The target is a bacterial GIY-YIG domain-containing protein.

Target sequence: MKKGRKREWAVYILRCGDGSLYTGIAKDVAARVERHRRGKGAAYTRTHLPVRLVYQEPRRTRSSALIREAQIKRMSRSSKKKMICGRYAGIDKIQN

Starting antibody Fv, with the heavy chain (HC) and light chain (LC) each numbered sequentially: VH: QITLKESGPTLVKPTQTLTLTCTVSGFSLTKYDVHWIRQPPGKALEWLGVIYLNDRKHYNAAFMSRLTITKDNSKNQVVLTMNNMDPVDTATYYCARMLWTYDPRMYWGQGTLVTVSS VL: DIQMTQSPSSLSASVGDRVTITCKASQDVEFEVAWYQQKPGKAPKLLIYDSRKLQTGVPDRFSGSGYGTDFTFTISSLQPEDIATYFCQQDFKLPYTFGQGTKLEIK

Predicted complex (target, then binder):
Amino acid sequence: MKKGRKREWAVYILRCGDGSLYTGIAKDVAARVERHRRGKGAAYTRTHLPVRLVYQEPRRTRSSALIREAQIKRMSRSSKKKMICGRYAGIDKIQN
Amino acid sequence: QITLKESGPTLVKPTQTLTLTCTVSGFSLTKYDVHWIRQPPGKALEWLGVIYLNDRKHYNAAFMSRLTITKDNSKNQVVLTMNNMDPVDTATYYCARMLWTYDPRMYWGQGTLVTVSS
Amino acid sequence: DIQMTQSPSSLSASVGDRVTITCKASQDVEFEVAWYQQKPGKAPKLLIYDSRKLQTGVPDRFSGSGYGTDFTFTISSLQPEDIATYFCQQDFKLPYTFGQGTKLEIK
């Protein structure tokens, strides 16, 4: 099984309860998503629960993740949806 | 073992207020959201609302003016209150723990039929 | 609200038949459709989530597919215990909404 290997940075997208998208970065996406779910992540996600992870993309450094985050935030919703759709199969976790 | 169980009156007169209690076991209300859903006889399920692990709430706009959901984490109870009941509100009422990203398991209570009639 | 329109409303099939039920969302819900089985007097039982993922303990004769607005649920070889009403649900955005159901009977 997967163990607690040191992780690179990641850029991730959450879908919120109103269908809107939230973009962020983290080294441990699962822990960060749990903080969002608890309402301790960001002001936006705290008021737009529930949240669901729909995209993540690894980055080697924090700087690279921040640059990619900014790029994603400038994308149109249509472009984001295409990107999320293209990674749908890649989001699947290891089967039980 | 994870369970949810709805309790409360099975008969309510029109204009009265319905109060249902969902008692949960096997998980913490500080870690999971609880939803209320109802099903009129022979009809589709209707989502009523949710109370989140952090006590925030979201109500279906169709019921928002007469619906309140509260909880007591220490008693493992979630309470649905619906004012001004009408015969069209006759339904089986369920509480449920829905899926989320890192726990794809779902649990429903058995449901309780509430009849609204004179 | 997102309307989920299910087809057919009822269907009759023989043991061993392949059964297909469809669900159309009024808006793009990506992959976020669940399929439920409900027997009379019982709570719904989740079979499929995220359009195609099988819930733990559900036999693999059940399957789902789709993305966007058009979704399909299939029973590959109908068994006697599969008599039930089946329905879809979107969990893409609140309020969650459900299809009206397909009543499945055995010939």
């Amino acid at each position: 099984m997967k163990k607690g290997r040191k992780r690179e940075w990641a850029v991730y997208i959450l879908r919120c309860g109103d269908g809107s998208l939230y973009t962020g970065i983290a080294k441990d996406v699962a822990a960060r998503v749990e903080r969002h779910r608890r309402g301790k992540g960001a002001a936006y996600t705290r008021t737009h629960l529930p949240v669901r992870l729909v995209y993540q993309e690894p980055r080697r450094t924090r700087s690279s993740a921040l640059i990619r985050e900014a790029q994603i935030k400038r994308m149109s919703r249509s472009s984001k949806k295409k990107m999320i759709c293209g990674r749908y199969a890649g989001i699947d976790k290891i089967q039980n | 073992q994870i369970t949810l169980k709805e309790s409360g009156p099975t008969l309510v007169k029109p204009t009265q207020t319905l109060t249902l209690t969902c008692t949960v076991s096997g998980f913490s209300l500080t870690k999971y959201d609880v939803h209320w859903i109802r099903q009129p006889p022979g009809k589709a399920l209707e989502w009523l609302g949710v109370i989140y692990l952090n006590d925030r709430k979201h109500y279906n706009a169709a019921f928002m003016s007469r619906l309140t959901i509260t909880k007591d984490n220490s008693k493992n109870q979630v309470v649905l209150t619906m004012n001004n009941m009408d015969p069209v509100d006759t339904a089986t009422y369920y509480c449920a723990r829905m899926l989320w990203t890192y726990d794809p398991r779902m649990y429903w209570g058995q449901g309780t039929l509430v009849t609204v009639s004179s | 609200d997102i309307q989920m329109t299910q087809s057919p409303s009822s269907l009759s099939a023989s043991v061993g038949d392949r059964v297909t039920i469809t669900c159309k969302a009024s808006q793009d819900v990506e992959f976020e459709v669940a399929w439920y089985q409900q027997k009379p007097g019982k709570a719904p039982k989740l079979l499929i989530y995220d359009s195609r993922k099988l819930q733990t303990g559900v036999p693999d004769r059940f399957s789902g597919s789709g993305y966007g607005t058009d979704f399909t649920f299939t029973i590959s070889s109908l068994q006697p215990e599969d008599i039930a009403t089946y329905f879809c649900q979107q969990d893409f955005k609140l309020p969650y909404t459900f299809g009206q159901g397909t009543k499945l009977e055995i010939k």

Every structure and outcome here reflects a computed view of the interface, not a laboratory measurement.

The first step is LC R52→F in CDR-L2, where the arginine forms a salt bridge with target D92. The variant is predicted to bind far more weakly than the starting design, which remains the baseline. No reliable pose emerges, so the new contacts are unknown, but a rigid aromatic ring may fit poorly where a flexible side chain lay.

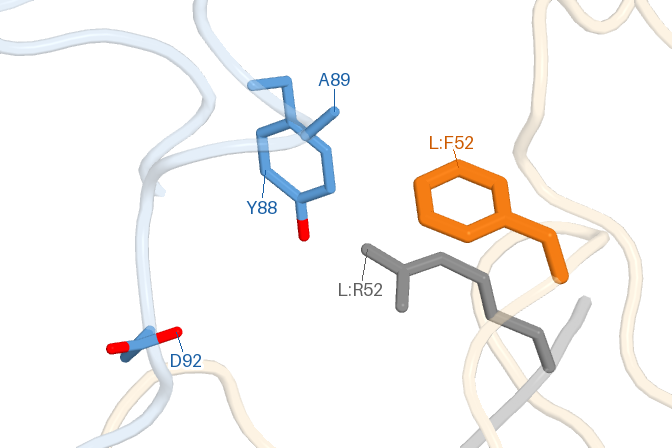
LC R52→F is shown near target Y88, A89 and D92, with the old side chain gray, the new one orange and the target's residues blue. Here and below, any dashes link polar atoms that lie close in one sampled model; the text follows the consensus of the predictions, so the two can differ.

LC R52→W replaces the same arginine, the partner of target D92, with tryptophan. This variant also underperforms badly in silico and is set aside. Its placement on the target is uncertain, though the two results together suggest that the position has trouble accommodating bulky rings.

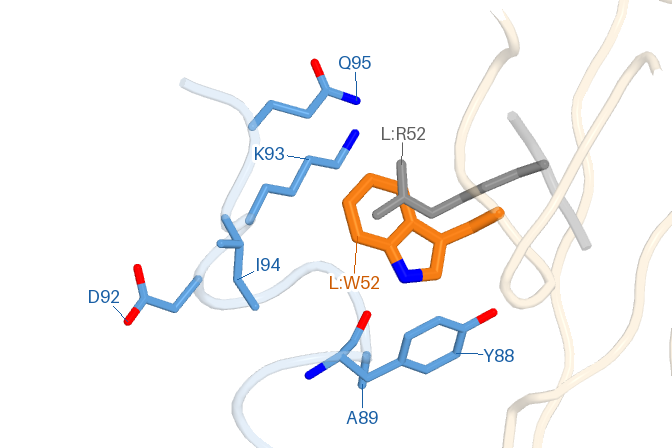
LC R52→W is shown with target Y88, A89 and D92 through Q95.

The next step pairs LC D50→Y in CDR-L2 with LC L94→Q in CDR-L3. The aspartate forms a salt bridge with target R52, while the leucine rests against target P50 and shares a backbone hydrogen bond with target G17. The pair is predicted to diminish binding sharply, and neither substitution is kept. The modelled complex is too uncertain to read. Crowding by tyrosine or the loss of a nonpolar contact could be responsible, but their effects cannot be separated.

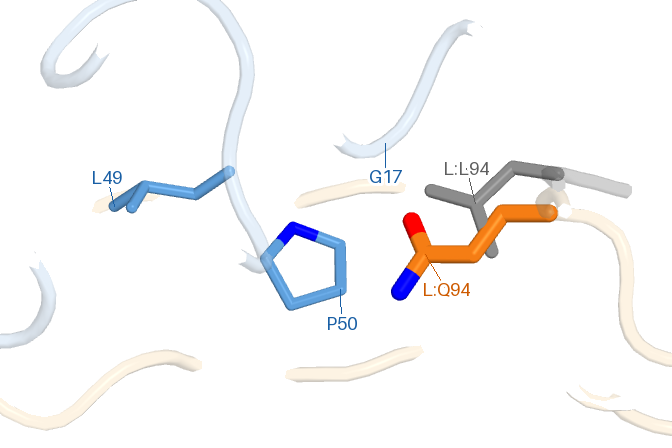
LC L94→Q appears beside target G17, L49 and P50.

HC R56→Q alters a CDR-H2 arginine that lies against target R46 and hydrogen bonds to its backbone, bringing two positive charges close together. The variant is predicted to bind much more tightly and becomes the baseline. Glutamine keeps the hydrogen bond, and elsewhere LC F31 gains contact with target V54. The likely benefit is that a neutral amide preserves the useful polar interaction while removing the repulsion.

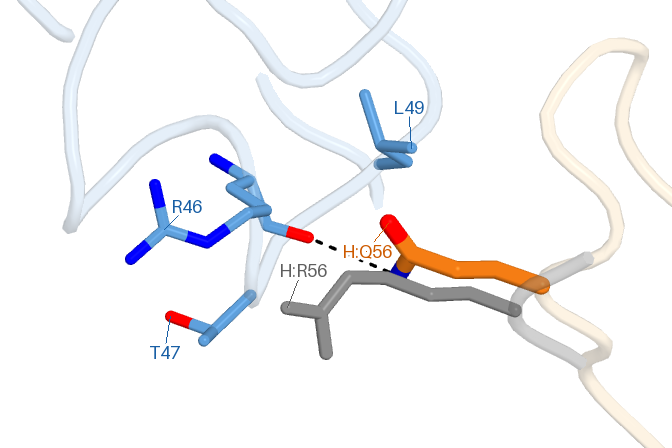
HC R56→Q is drawn with target R46, T47 and L49.

In CDR-H1, HC Y32→D replaces a tyrosine that only grazes target R37. The result is a far poorer predicted binder, so the tyrosine stays. There is no dependable pose, and so slight an original contact does not explain the loss. An acid near arginine looks attractive, but the ring may be needed to support the antibody's own loops.

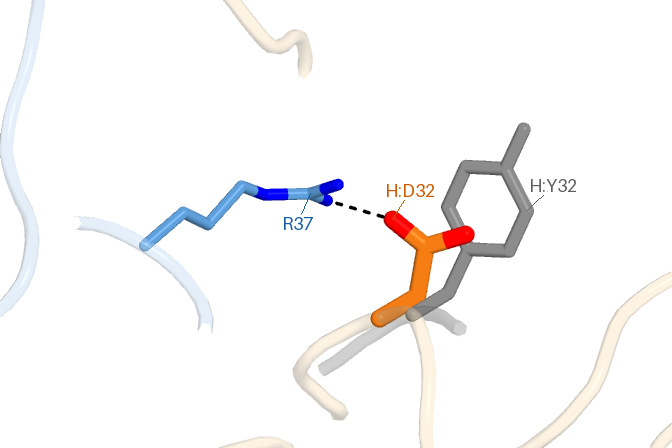
HC Y32→D is shown next to target R37.

HC W100→F changes the CDR-H3 tryptophan that lies against target E34 and R37. It is predicted to weaken binding greatly and is dropped. The variant cannot be placed with confidence. Phenylalanine is still aromatic, but it probably covers too little of this helical surface to stand in for the larger indole.

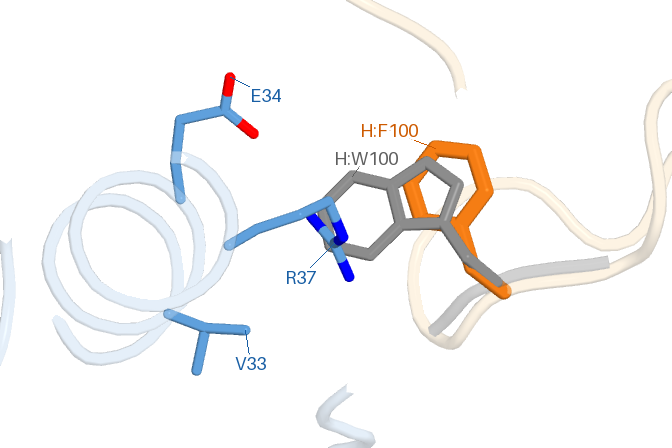
HC W100→F appears with target V33, E34 and R37.

Further along that loop, HC Y102→A replaces a ring that contacts target A30 and V33. In silico, the variant underperforms the baseline by a wide margin and is not kept. No clear binding arrangement is found. A methyl group presumably cannot reach the small nonpolar patch that tyrosine covers.

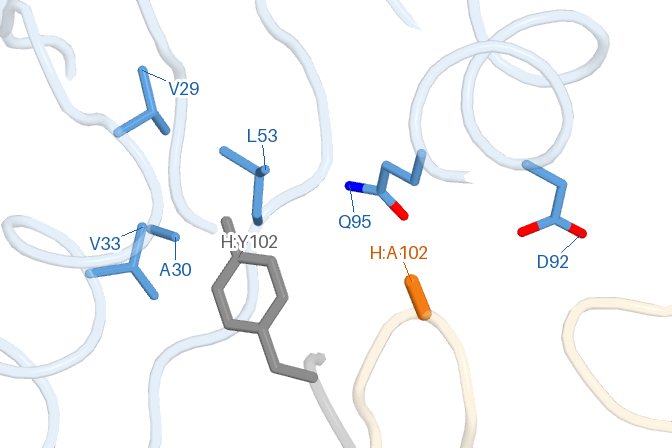
HC Y102→A is overlaid on the baseline's pose, among target residues including V29, A30, V33 and L53.

LC S51→T and LC R52→L are tried together in CDR-L2. In the current baseline, the serine brushes target Y88 and the arginine leans on the same ring. Predicted binding is essentially unchanged, and the baseline stands. Leucine retains the contact with target Y88, while threonine has no consistent partner. HC W100 gains target V33, and LC F31 loses target V54. At least alongside threonine, LC position 52 can do without a positive charge, which suggests that shape is the problem with the aromatic substitutions.

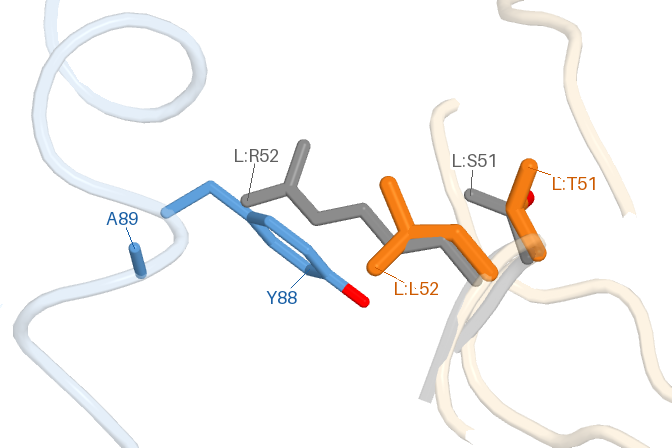
LC S51→T and LC R52→L are shown near target Y88 and A89.

HC L53→P replaces a CDR-H2 leucine that sits against target R37 and R38. Much weaker binding is predicted, and leucine is retained. Of those two contacts, proline keeps only target R38, and neighboring HC N54 loses both its packing and its hydrogen bond there. New contacts from HC K31 to target R38, and from HC Y32 and HC D33 to target R37, do not compensate, although the last is a salt bridge. Proline's constrained backbone probably reshapes the loop.

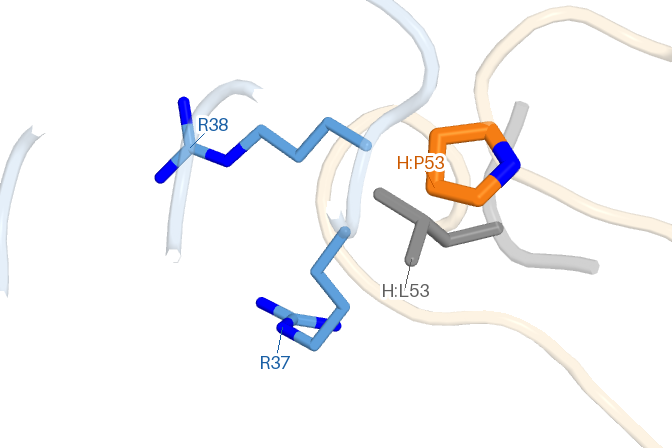
HC L53→P is drawn beside target R37 and R38.

HC N54→W changes that neighboring asparagine, which touches target R38 and hydrogen bonds to its backbone. This makes a much poorer predicted binder, and the baseline holds. The pose is unresolved, but tryptophan is plausibly too large for the site and unable to reproduce the small amide's hydrogen bond geometry.

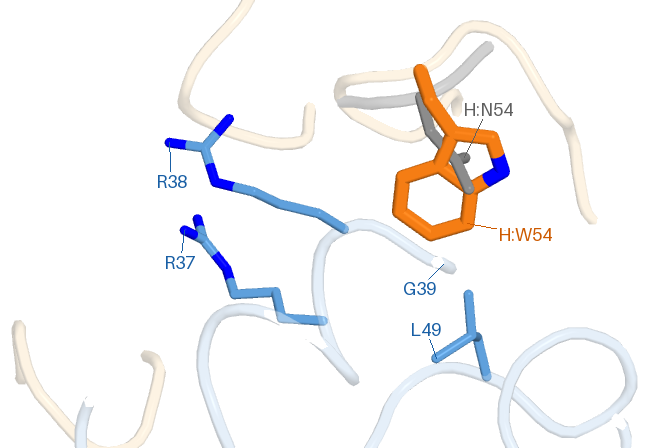
HC N54→W appears with target R37, R38, G39 and L49.

Also in CDR-H2, HC Y52→F removes the hydroxyl from a tyrosine that hydrogen bonds to the backbone of target L49 and lies over target L49 and P50. The substitution is predicted to strengthen binding and joins the baseline. Phenylalanine keeps both packing contacts without the hydrogen bond. The ring thus seems to be what matters, and the hydroxyl's bond may not repay the cost of taking a polar group out of water.

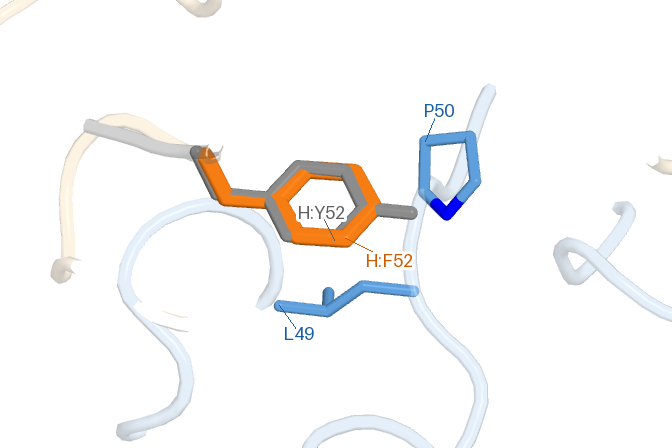
HC Y52→F is shown against target L49 and P50.

HC D33→I replaces a CDR-H1 aspartate in marginal contact with target R37. A steep fall in binding is predicted, so aspartate remains. No trustworthy pose is available, and the baseline contacts offer little explanation. The acid may complement the nearby arginine at a distance, or a branched nonpolar side chain may disturb the loop.

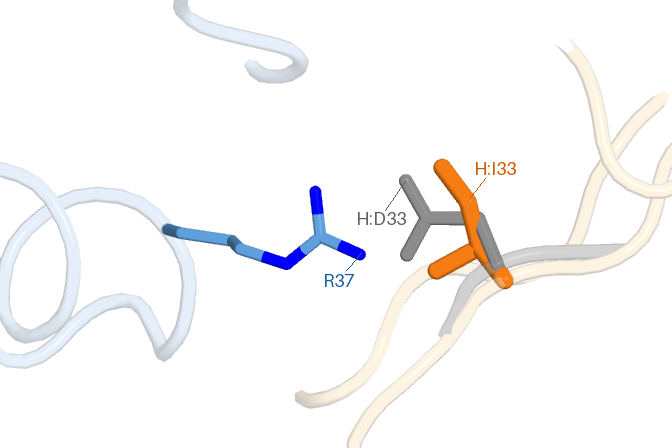
HC D33→I is overlaid on the baseline's pose beside target R37.

In CDR-L3, LC K93→R exchanges one basic residue for another where lysine contacts target D18. The two designs perform about equally in silico, and lysine is kept. Arginine makes the same contact, while LC E32 loses its packing against target R15. Either long, positive side chain appears adequate beside this acidic residue.

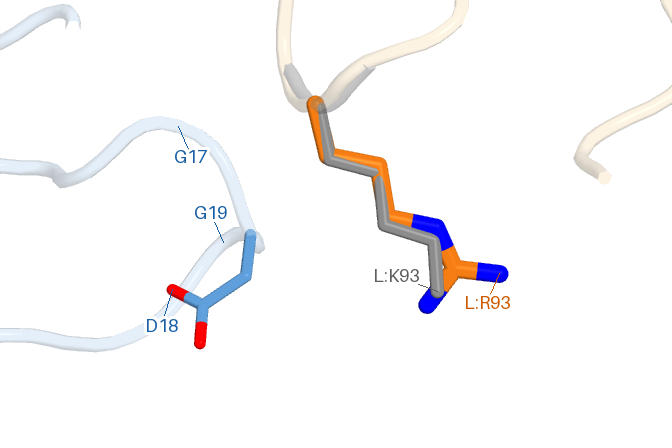
LC K93→R is drawn with target G17, D18 and G19.

Another step combines HC M106→A in CDR-H3 with LC E30→I in CDR-L1. The methionine has no persistent target contact, whereas the glutamate forms a salt bridge with target R15 and touches target K81. Together they are predicted to boost binding, and both enter the baseline. Alanine likewise has no regular partner, but isoleucine nestles among target V54, K81 and C85. LC F31 adds target I84, LC R52 gains packing against target D92, and LC D28 trades its salt bridge with target K81 for a backbone hydrogen bond. Packing is lost between LC E32 and target R52, and between LC D50 and target Y88. Better coverage of a nonpolar patch is a plausible reason, though neither substitution can be credited alone.

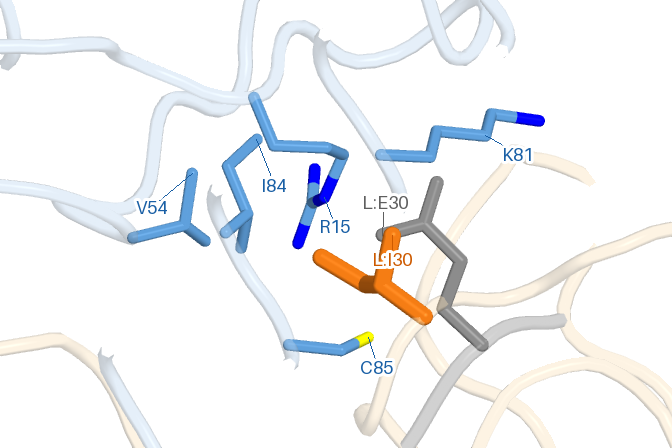
LC E30→I is shown among target R15, V54, K81, I84 and C85.

HC L99→K in CDR-H3 comes with LC F92→S in CDR-L3. The leucine touches target R52, and the phenylalanine contacts target R15, G19 and K81, with a backbone hydrogen bond to target R15. The variant is predicted to bind about as well as the baseline and is not carried forward. Lysine puts a positive charge near target R52, serine keeps only the backbone bond, and HC T101 gains target V33. These mostly unfavorable-looking changes do not explain the even result.

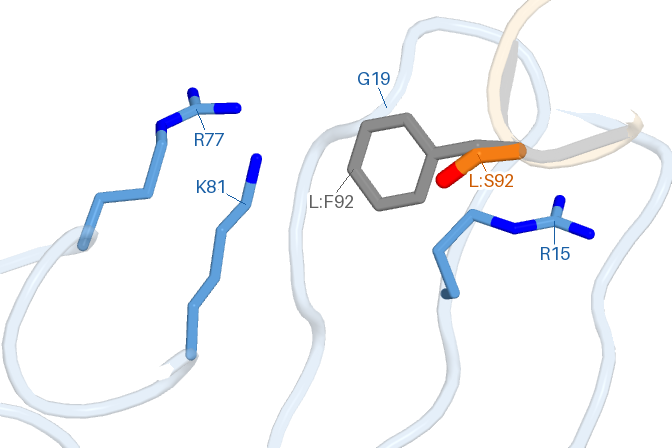
LC F92→S appears with target R15, G19, R77 and K81.

LC D50→N is paired with LC Y96→V in CDR-L3. The aspartate has its salt bridge to target R52 and a backbone hydrogen bond to target Y88, while the tyrosine just reaches target P50. Predicted binding holds level, leaving the baseline as it is. Asparagine keeps the hydrogen bond but not the salt bridge, and valine makes no lasting contact. A new backbone bond from HC L99 to target R52 and a salt bridge from LC K53 to target D92 may compensate. Lost charge alone therefore seems unlikely to explain the earlier result with tyrosine at LC position 50.

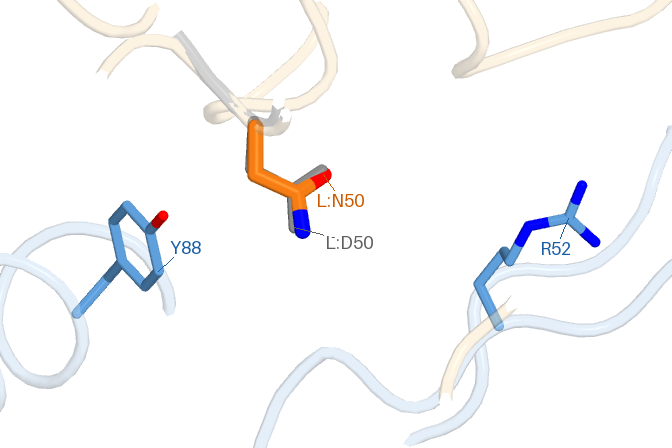
LC D50→N is drawn beside target R52 and Y88.

LC D91→N neutralizes a CDR-L3 residue whose backbone hydrogen bonds to target R15. The variant is a comparable predicted binder, and aspartate stays. The bond persists, probably because a main-chain interaction is little affected by exchanging side chains of similar shape.

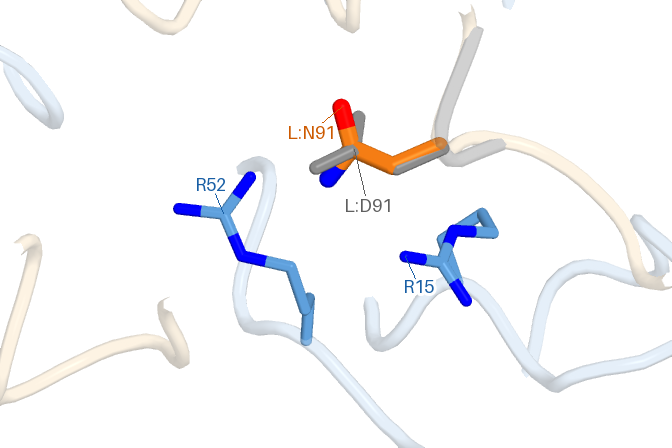
LC D91→N is shown near target R15 and R52.

The best design of the series carries HC Y52→F, HC R56→Q, HC M106→A and LC E30→I. It is predicted to bind far more tightly than the start, with a confidently modelled interface.

Its sequence is: VH: QITLKESGPTLVKPTQTLTLTCTVSGFSLTKYDVHWIRQPPGKALEWLGVIFLNDQKHYNAAFMSRLTITKDNSKNQVVLTMNNMDPVDTATYYCARMLWTYDPRAYWGQGTLVTVSS VL: DIQMTQSPSSLSASVGDRVTITCKASQDVIFEVAWYQQKPGKAPKLLIYDSRKLQTGVPDRFSGSGYGTDFTFTISSLQPEDIATYFCQQDFKLPYTFGQGTKLEIK

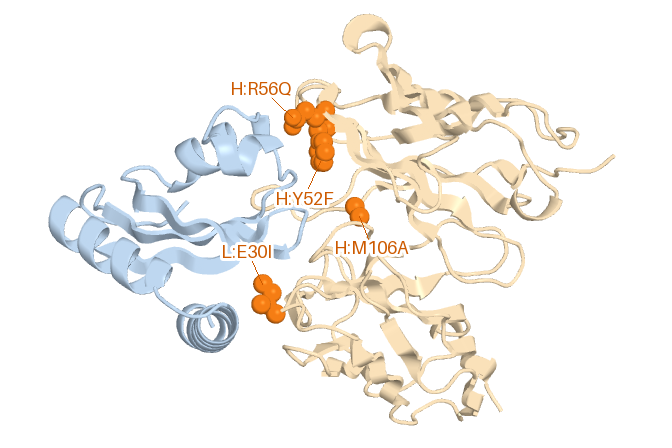
The whole final complex is shown with the target pale blue, the binder pale orange and the side chains that differ from the start as orange spheres.

The predictions favor a binder that covers the target's helix from A30 to R38 with large aromatics at HC W100 and HC Y102, a leucine at HC position 53 and a small amide at HC position 54. Nearby, they prefer a neutral hydrogen bonding side chain to arginine at HC position 56, facing target R46, and a plain phenyl ring at HC position 52, over target L49 and P50.

On the light chain, the favored design sets nonpolar LC I30 and LC F31 against the patch formed by target V54, I84, C85 and Y88, although the isoleucine is tested only alongside HC A106. LC E32 pairs with target R15 and R52, and CDR-L3 supplies backbone hydrogen bonds to target R15 and G17. The charges at LC positions 50, 52 and 91 appear dispensable in the variants tried.

The predictions disfavor aromatic rings at LC position 52, tryptophan at HC position 54, proline at HC position 53, smaller replacements for HC W100 or HC Y102, and the combination of LC D50→Y with LC L94→Q. They also favor keeping HC Y32 and HC D33, since even residues with little direct contact can matter greatly to predicted binding.